# Editing a minibinder against a Mesorhizobium dehydrogenase domain

The target is a 3-hydroxyacyl-CoA dehydrogenase NAD-binding domain-containing protein from an unclassified Mesorhizobium, possibly just one domain of it. The site spans helices, strands and loops, and the 65-residue binder meets it with two helices joined by a loop.

Target sequence: MRIACIGTGAIGANWVAMFITGTHEVTAWESDAGLAGSSIGRLDRYEPQLRELQMPTVRSRLRLCVSLGEAVAEAELVQENAPEQIDLKRALVREIASLAPLDSIIASSTSGLLPADIASDIPNPGRLLVAHPFFPPHLRDRRHT

Starting binder: SKIEELKEEMEEIEKERKEELGKNSPNFTPKQKKIAFQVAKNAARSWFLNQLMKLLEEEEEEEEQ

A model of the two together, with the target as the first chain:
């Protein structure tokens, strides 16, 4: 599967790490290229633990892109990691939707924002899914009962 | 170990997310289902890696004291 990771700060580095431990081809983009390099370098700290769990990272499956358009052009799945602010996520999702294939799925890392609100301005809002372990929030409580 | 416990919880989270997405999306095409299951897996693995990072950063802070 071709996956794009958008936003490579601390949260973005986690997403990149998990995708390159699979059989996926991964592109990554961050507007600050210095942050992208620093975030990718953090993978080395977790590599021994991941290898012990039989989840080794494969850096050759990762490509760092110089633009958002390059990162999402052939993506089947786009993971967005913008800050937890509705205006920032909405703006990024609009850009992704204008640049990615029309049939691509957009996964949001949001913990509390509504997918309909994030995707309100794109032509197919149903293509946005939430990639959070306990979304909607009430499922967290049910899990621990 | 704590890391093994986190991995087991990651697997349970993935199971729960797949179930939730399956219930709420009965008309997904096979392609849409495959992507939705990958989203569930990604959410669980992201949670796991965040927990791992917290453990490792706590160790670094304790060593720097």
């Amino acid at each position: 599967m071709r996956i794009a990771c958008i936003g490579t700060g601390a949260i973005g580095a986690n997403w990149v790490a998990m995708f390159i431990t699979g059989t996926h081809e991964v592109t990554a983009w961050e507007s600050d290229a210095g942050l992208a390099g620093s975030s990718i370098g953090r993978l080395d700290r977790y590599e021994p633990q991941l290898r012990e769990l039989q989840m080794p990272t494969v850096r050759s499956r990762l490509r760092l892109c110089v633009s958002l358009g390059e990162a999402v052009a052939e993506a089947e799945l786009v993971q967005e990691n913008a800050p937890e602010q509705i205006d920032l996520k909405r703006a990024l999702v609009r850009e992704i939707a204008s640049l990615a294939p029309l049939d691509s799925i957009i996964a949001s890392s949001t913990s509390g924002l509504l997918p309909a609100d994030i995707a309100s301005d794109i032509p197919n809002p149903g293509r946005l899914l939430v990639a959070h372990p306990f979304f909607p929030p009430h499922l967290r409580d049910r899990r621990h009962t | 170990s704590k890391i093994e416990e986190l991995k087991e919880e990651m697997e349970e989270i993935e199971k729960e997310r797949k179930e939730e997405l399956g219930k709420n999306s009965p008309n997904f095409t096979p392609k849409q289902k495959k992507i939705a299951f990958q989203v569930a897996k990604n959410a669980a693995r992201s949670w796991f890696l965040n927990q791992l990072m917290k453990l490792l950063e706590e160790e670094e802070e304790e060593e720097e004291q």

All structures and binding effects here are computed, not measured. Each design edits the parent sequence, meaning the best so far, and is compared with it. Edited positions are always the binder's.

## Design 1: position 52

The edit is L to M at position 52, and predicted binding is stronger. In the binder's second helix, leucine lay against target Q49, whereas methionine lies against target L53, a plausibly better partner for a greasy side chain. The pose also shifts, bringing binder L49 onto target L50 and taking the first helix off target P133, so the benefit may not be purely local. This becomes the parent sequence.

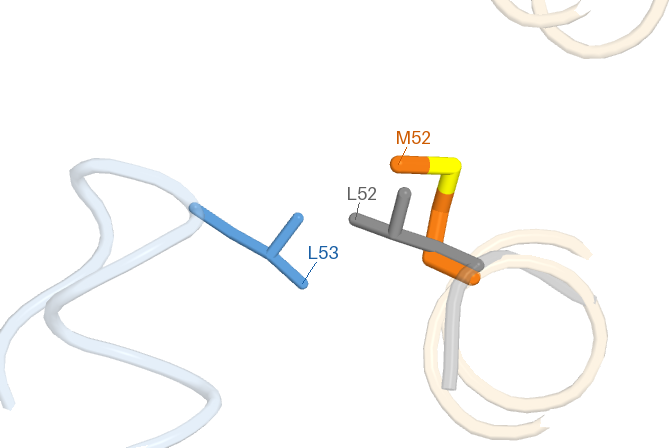
L to M at position 52 beside target L53, with the old side chain gray, the new one orange and the target blue. Throughout, dashed lines are the polar contacts of just the one model drawn; a bond that most other predictions lack is treated as absent in the text.

## Design 2: positions 38, 54 and 56

With Q to W at position 38, K to M at position 54 and L to Y at position 56, predicted affinity is far lower. Tryptophan keeps target M1 and H24 and adds I3, F19 and L77, but binder K31 loses its salt bridge to target D103. Position 54 stays free, and 56 stays on target Q49. The large ring may crowd its neighbors, though no edit is isolated. The parent sequence stays.

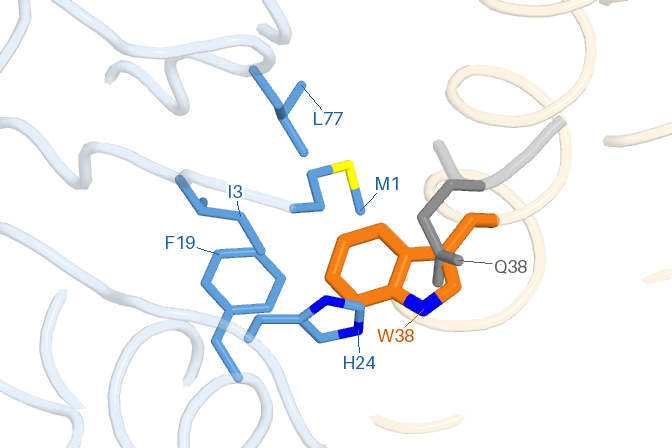
Q to W at position 38, with target M1, I3, F19, H24 and L77.

## Design 3: positions 28, 31 and 42

F to Y at position 28, K to F at position 31 and N to H at position 42 give a much poorer predicted binder. The complex cannot be modelled reliably, so only the old contacts are known. The loop's F28 rested on target I105, G126, R127 and L129, K31 paired with target D103, and N42 sat against target W15, M18 and F19. Any of the three could be responsible, and none is kept.

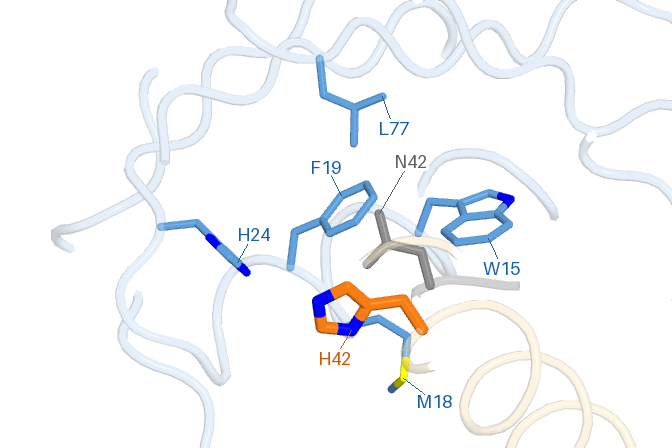
N to H at position 42, with target W15, M18 and F19.

## Design 4: position 45

After R to H at position 45, predicted binding is essentially unchanged. Arginine in the second helix leaned on target M18, which the shorter histidine only grazes. The first helix regains target P133 and a hydrogen bond to the F135 backbone, perhaps compensating. The parent sequence keeps arginine.

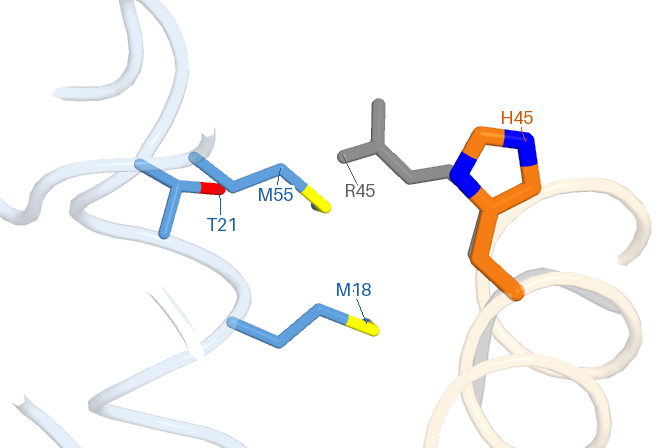
R to H at position 45, with target M18, T21 and M55.

## Design 5: positions 17 and 32

R to M at position 17 and Q to L at position 32 leave predicted affinity about level. Position 17 trades a hydrogen bond to the target V130 backbone for contact with P137, while leucine keeps target I105 and adds D103. Binder M52 loses target L53, so gains and losses may cancel. Neither edit is carried forward.

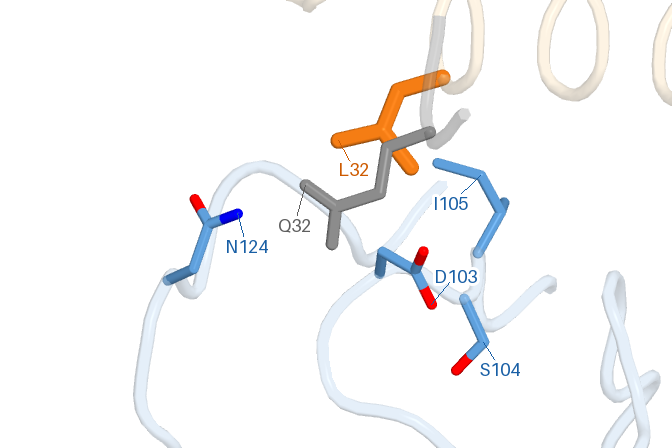
Q to L at position 32, with target D103 and I105.

## Design 6: positions 49 and 56

L to W at position 49 and L to K at position 56 are predicted to boost binding. Leucine at 49 touched target M18, L50 and M55. Tryptophan spreads over target N14, A17, M18, Y46, L50 and L53 and hydrogen-bonds to Q49, as suits a broad ring with a polar NH. Lysine at 56 swaps contact with target Q49 for a salt bridge to E52. Either edit could supply the gain, and both enter the parent sequence.

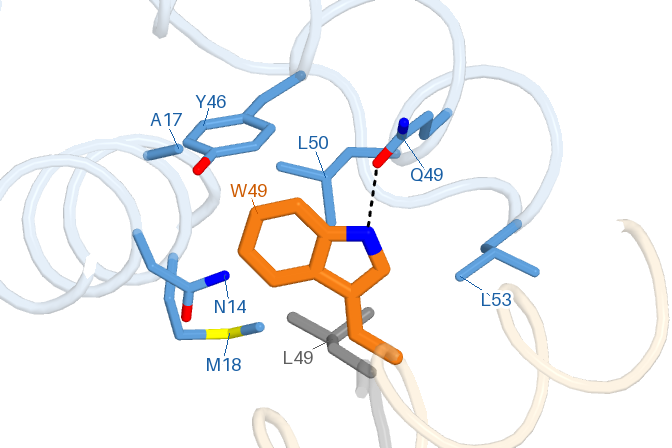
L to W at position 49, with target N14, A17, M18, Y46, Q49, L50 and L53.

## Design 7: positions 24, 38 and 46

Combining N to Q at position 24, Q to E at position 38 and S to I at position 46 gives a better predicted binder. Asparagine had no steady partner, but the longer glutamine reaches target L129 and hydrogen-bonds to the V130 backbone. Glutamate adds a hydrogen bond to target H24.

Isoleucine gives up serine's hydrogen bond to the target P133 backbone, keeps W15 and P133, and adds N14, M18 and F134, plausibly filling this largely nonpolar patch better. Binder K31 also switches from target D103 to E76. The credit cannot be divided, and all three edits join the parent sequence.

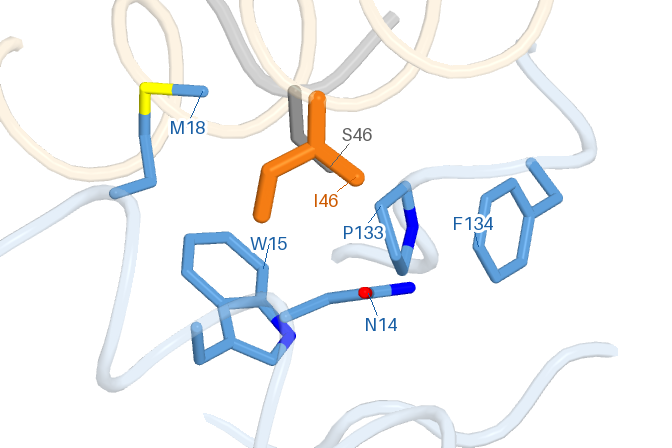
S to I at position 46, with target N14, W15, M18, P133 and F134.

## Design 8: positions 23, 28 and 50

With K to R at position 23, F to M at position 28 and N to L at position 50, predicted binding holds steady. Position 23 has no lasting partner either way. Methionine only brushes target L129, where phenylalanine covered I105, R127 and L129, and leucine leaves target F134 to graze N14. These contacts appear dispensable. The parent sequence stands.

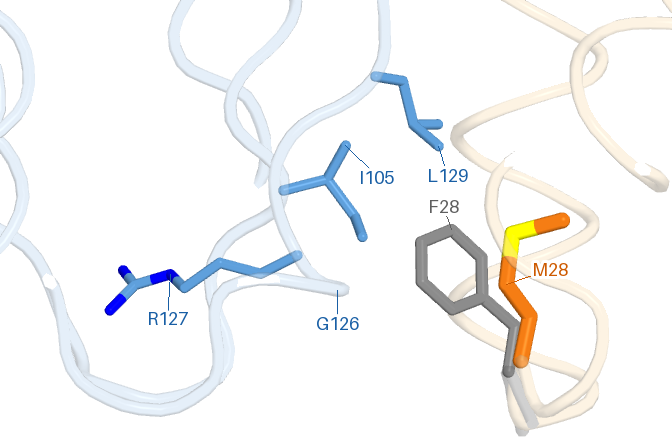
F to M at position 28, with target I105, R127 and L129.

## Design 9: positions 9, 16 and 17

Predicted affinity is about the same after E to W at position 9, E to H at position 16 and R to A at position 17. Both first-helix glutamates only skimmed target H138. Tryptophan now meets target L139 and R142, and histidine meets F134, F135 and P136. Alanine touches target F134 but loses arginine's hydrogen bond to the H132 backbone. The extra contact brings no net gain, and the edits are dropped.

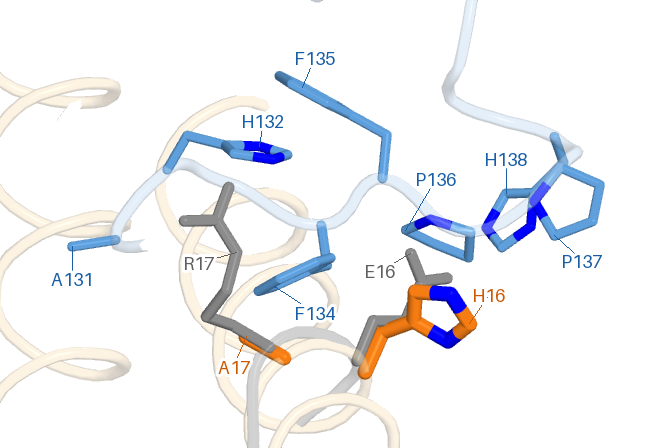
E to H at position 16 and R to A at position 17, with target H132, F134, F135, P136 and H138.

## Design 10: positions 21, 28 and 42

L to Y at position 21, F to V at position 28 and N to D at position 42 are predicted to diminish binding. Tyrosine keeps target L129 and hydrogen-bonds to the V130 backbone, but valine leaves the old ring's patch and just grazes target G126. Aspartate keeps target M18 and F19, putting a charge against nonpolar side chains, which may be costly. Binder E38 also loses target H24. The parent sequence is retained.

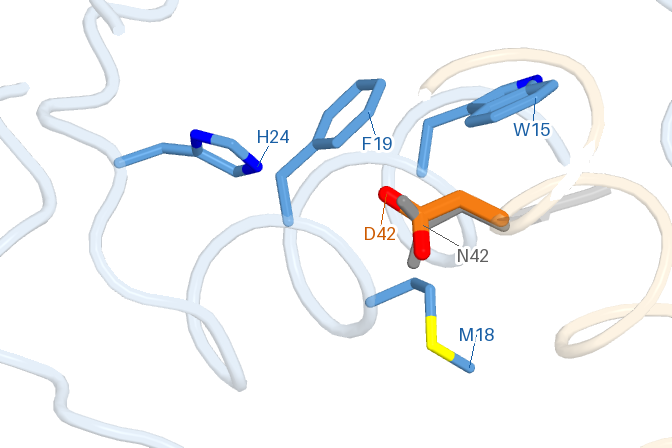
N to D at position 42, with target W15, M18, F19 and H24.

## Design 11: positions 23 and 50

K to R at position 23 and N to L at position 50 leave predicted binding unchanged. Position 23 remains free, and leucine rests on target F134 as asparagine did. This is design 8 without the edit at 28, which suggests methionine there was roughly neutral. Neither edit is adopted.

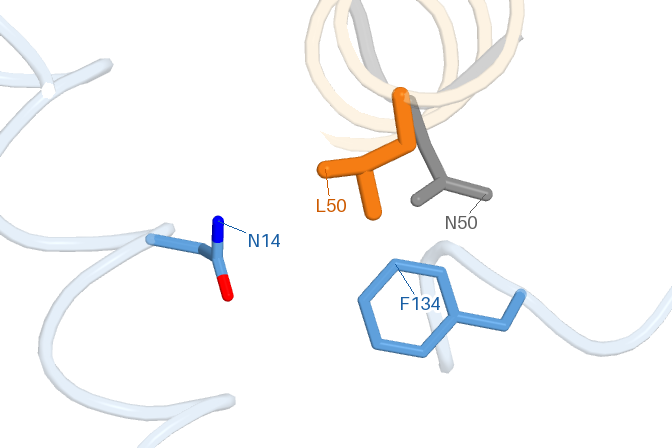
N to L at position 50, with target N14 and F134.

## Design 12: positions 38, 45 and 47

With E to Y at position 38, R to E at position 45 and W to F at position 47, predicted binding is much weaker. Tyrosine stays on target M1 and H24 without the hydrogen bond. Glutamate keeps target M18 but loses M55 and the hydrogen bond to T21, while position 47 keeps target P136. As in design 2, an aromatic at 38 accompanies a large drop, though the charge reversal at 45 is also suspect. The parent sequence stays.

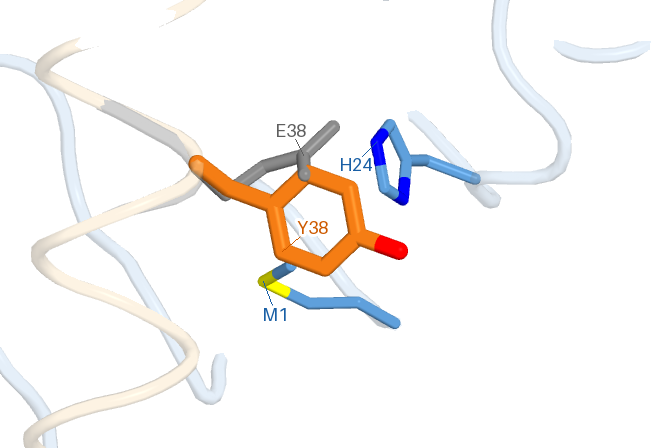
E to Y at position 38, with target M1 and H24.

## Design 13: positions 28 and 50

F to M at position 28 and N to K at position 50 make little difference to predicted affinity. Methionine again makes only glancing contact with target L129. Lysine keeps target F134 and adds a hydrogen bond to N14, so position 50 seems to accept charge as well as grease. Neither edit is kept.

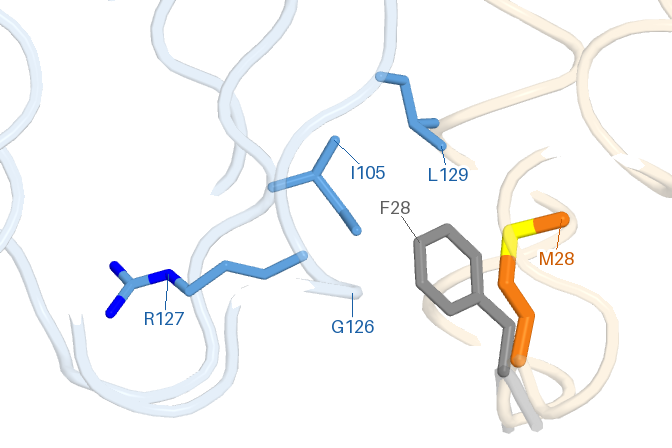
F to M at position 28, with target I105, G126, R127 and L129.

## Design 14: positions 21, 28 and 49

Predicted binding is reduced by L to F at position 21, F to N at position 28 and W to Y at position 49. Phenylalanine at 21 adds target A131 to L129, while asparagine only skims target I105 and G126. Tyrosine keeps the hydrogen bond to target Q49 and contact with L50, but loses N14, A17, M18, Y46 and L53. Reduced coverage at 49 or 28 is a plausible cause. The parent sequence carries on.

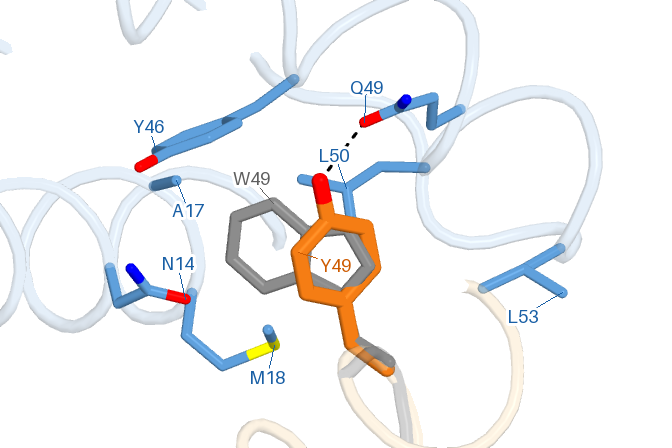
W to Y at position 49, with target N14, A17, M18, Y46, Q49, L50 and L53.

## Design 15: positions 9, 42 and 52

E to I at position 9, N to S at position 42 and M to L at position 52 make predicted affinity far lower. Isoleucine finds target F135, serine trades target M18 for W15 while keeping F19, and leucine stays on target L53. These modest changes do not explain so large a drop, although the set undoes design 1 and again replaces binder N42. None is carried forward.

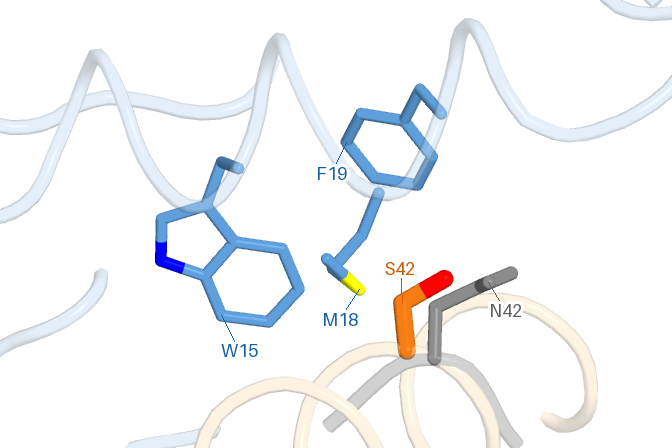
N to S at position 42, with target W15, M18 and F19.

## Design 16: position 48

For F to Y at position 48, predicted binding is unchanged. Both rings lie on target L53 and M55 from the second helix, and the added hydroxyl finds no partner, so the ring probably does the work. The parent sequence keeps phenylalanine.

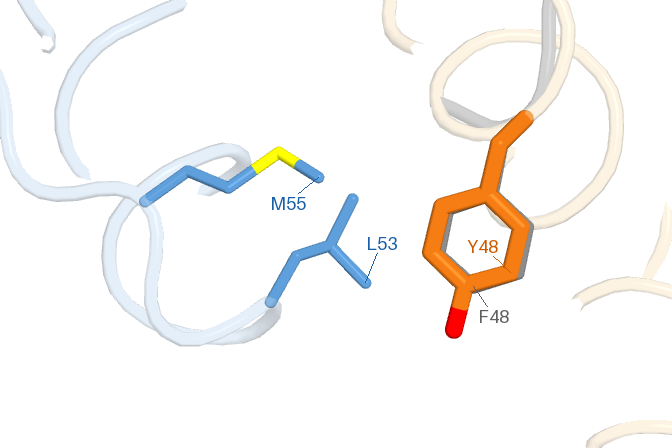
F to Y at position 48, with target L53 and M55.

## Design 17: positions 12 and 21

E to K at position 12 and L to F at position 21 give a comparable predicted binder. Position 12, previously free, just reaches target H138. Phenylalanine again adds target A131, while binder Q24 loses its hydrogen bond to the target V130 backbone. This points to 28 or 49 as the likelier trouble in design 14. The edits are set aside.

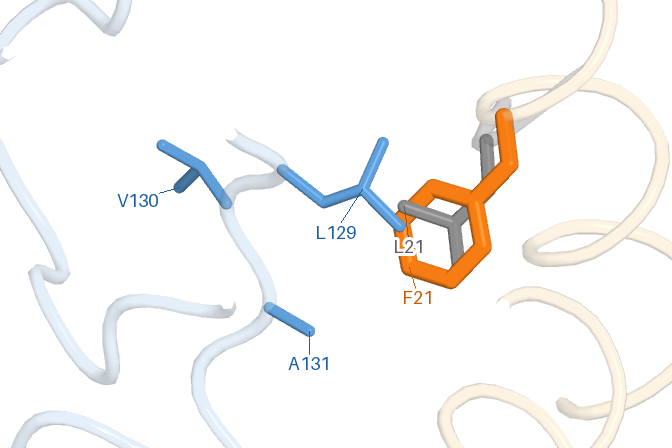
L to F at position 21, with target L129, V130 and A131.

## Design 18: positions 38 and 50

After E to Q at position 38 and N to D at position 50, predicted affinity barely moves. Glutamine keeps target M1, H24 and the hydrogen bond, and aspartate stays on target F134. Charge at 38 thus seems unnecessary, hinting that design 7 owed more to 24 or 46. The parent sequence remains.

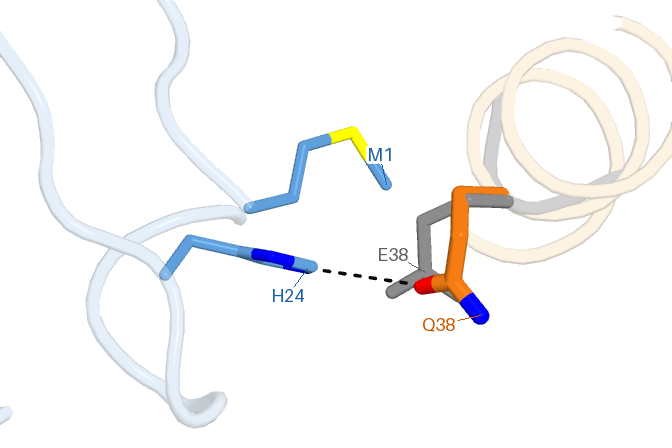
E to Q at position 38, with target M1 and H24.

## Design 19: position 16

E to D at position 16 leaves predicted binding about where it was. The shorter acid loses a faint touch on target H138, and binder I13 leaves target P136. This edge of the first helix appears to contribute little, and the edit is not kept.

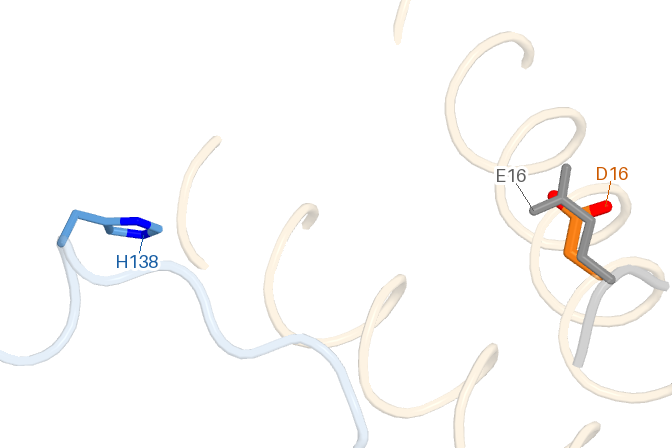
E to D at position 16, with target H138.

## The resulting binder

Design 7 is the best overall, with a confidently modelled interface and predicted binding far stronger than at the start. It carries Q24, E38, I46, W49, M52 and K56.

Final binder: SKIEELKEEMEEIEKERKEELGKQSPNFTPKQKKIAFEVAKNAARIWFWNQMMKLKEEEEEEEEQ

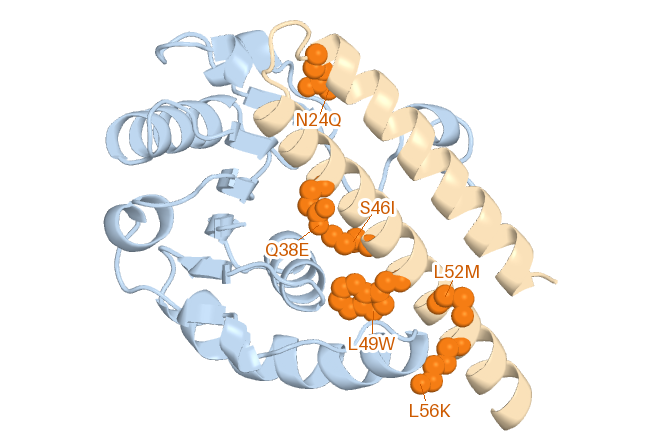
The final complex, with the target pale blue, the binder pale orange and side chains that differ from the start as orange spheres.

## What the predictions favor

The binder's second helix carries most of the interface. The predictions favor tryptophan at 49 between target M18, Y46 and L50, isoleucine at 46 against target W15 and F134, and methionine at 52 on target L53. Phenylalanine or tyrosine serves at 48. Binder I35 and V39 cover target L77, though neither was varied.

Around that core, they favor glutamine at 24 for the target V130 backbone, glutamate or glutamine at 38 for target H24, and lysine at 56 for target E52. Position 28 accepts phenylalanine or methionine, while 23, 50 and the first helix's 12, 16 and 17 look permissive.

The edits to avoid are aromatics at 38, replacing N42, tyrosine, valine or asparagine at 28, glutamate at 45 and tyrosine at 49. Each appears only alongside other edits in poorer predicted binders, so these are cautions rather than established causes.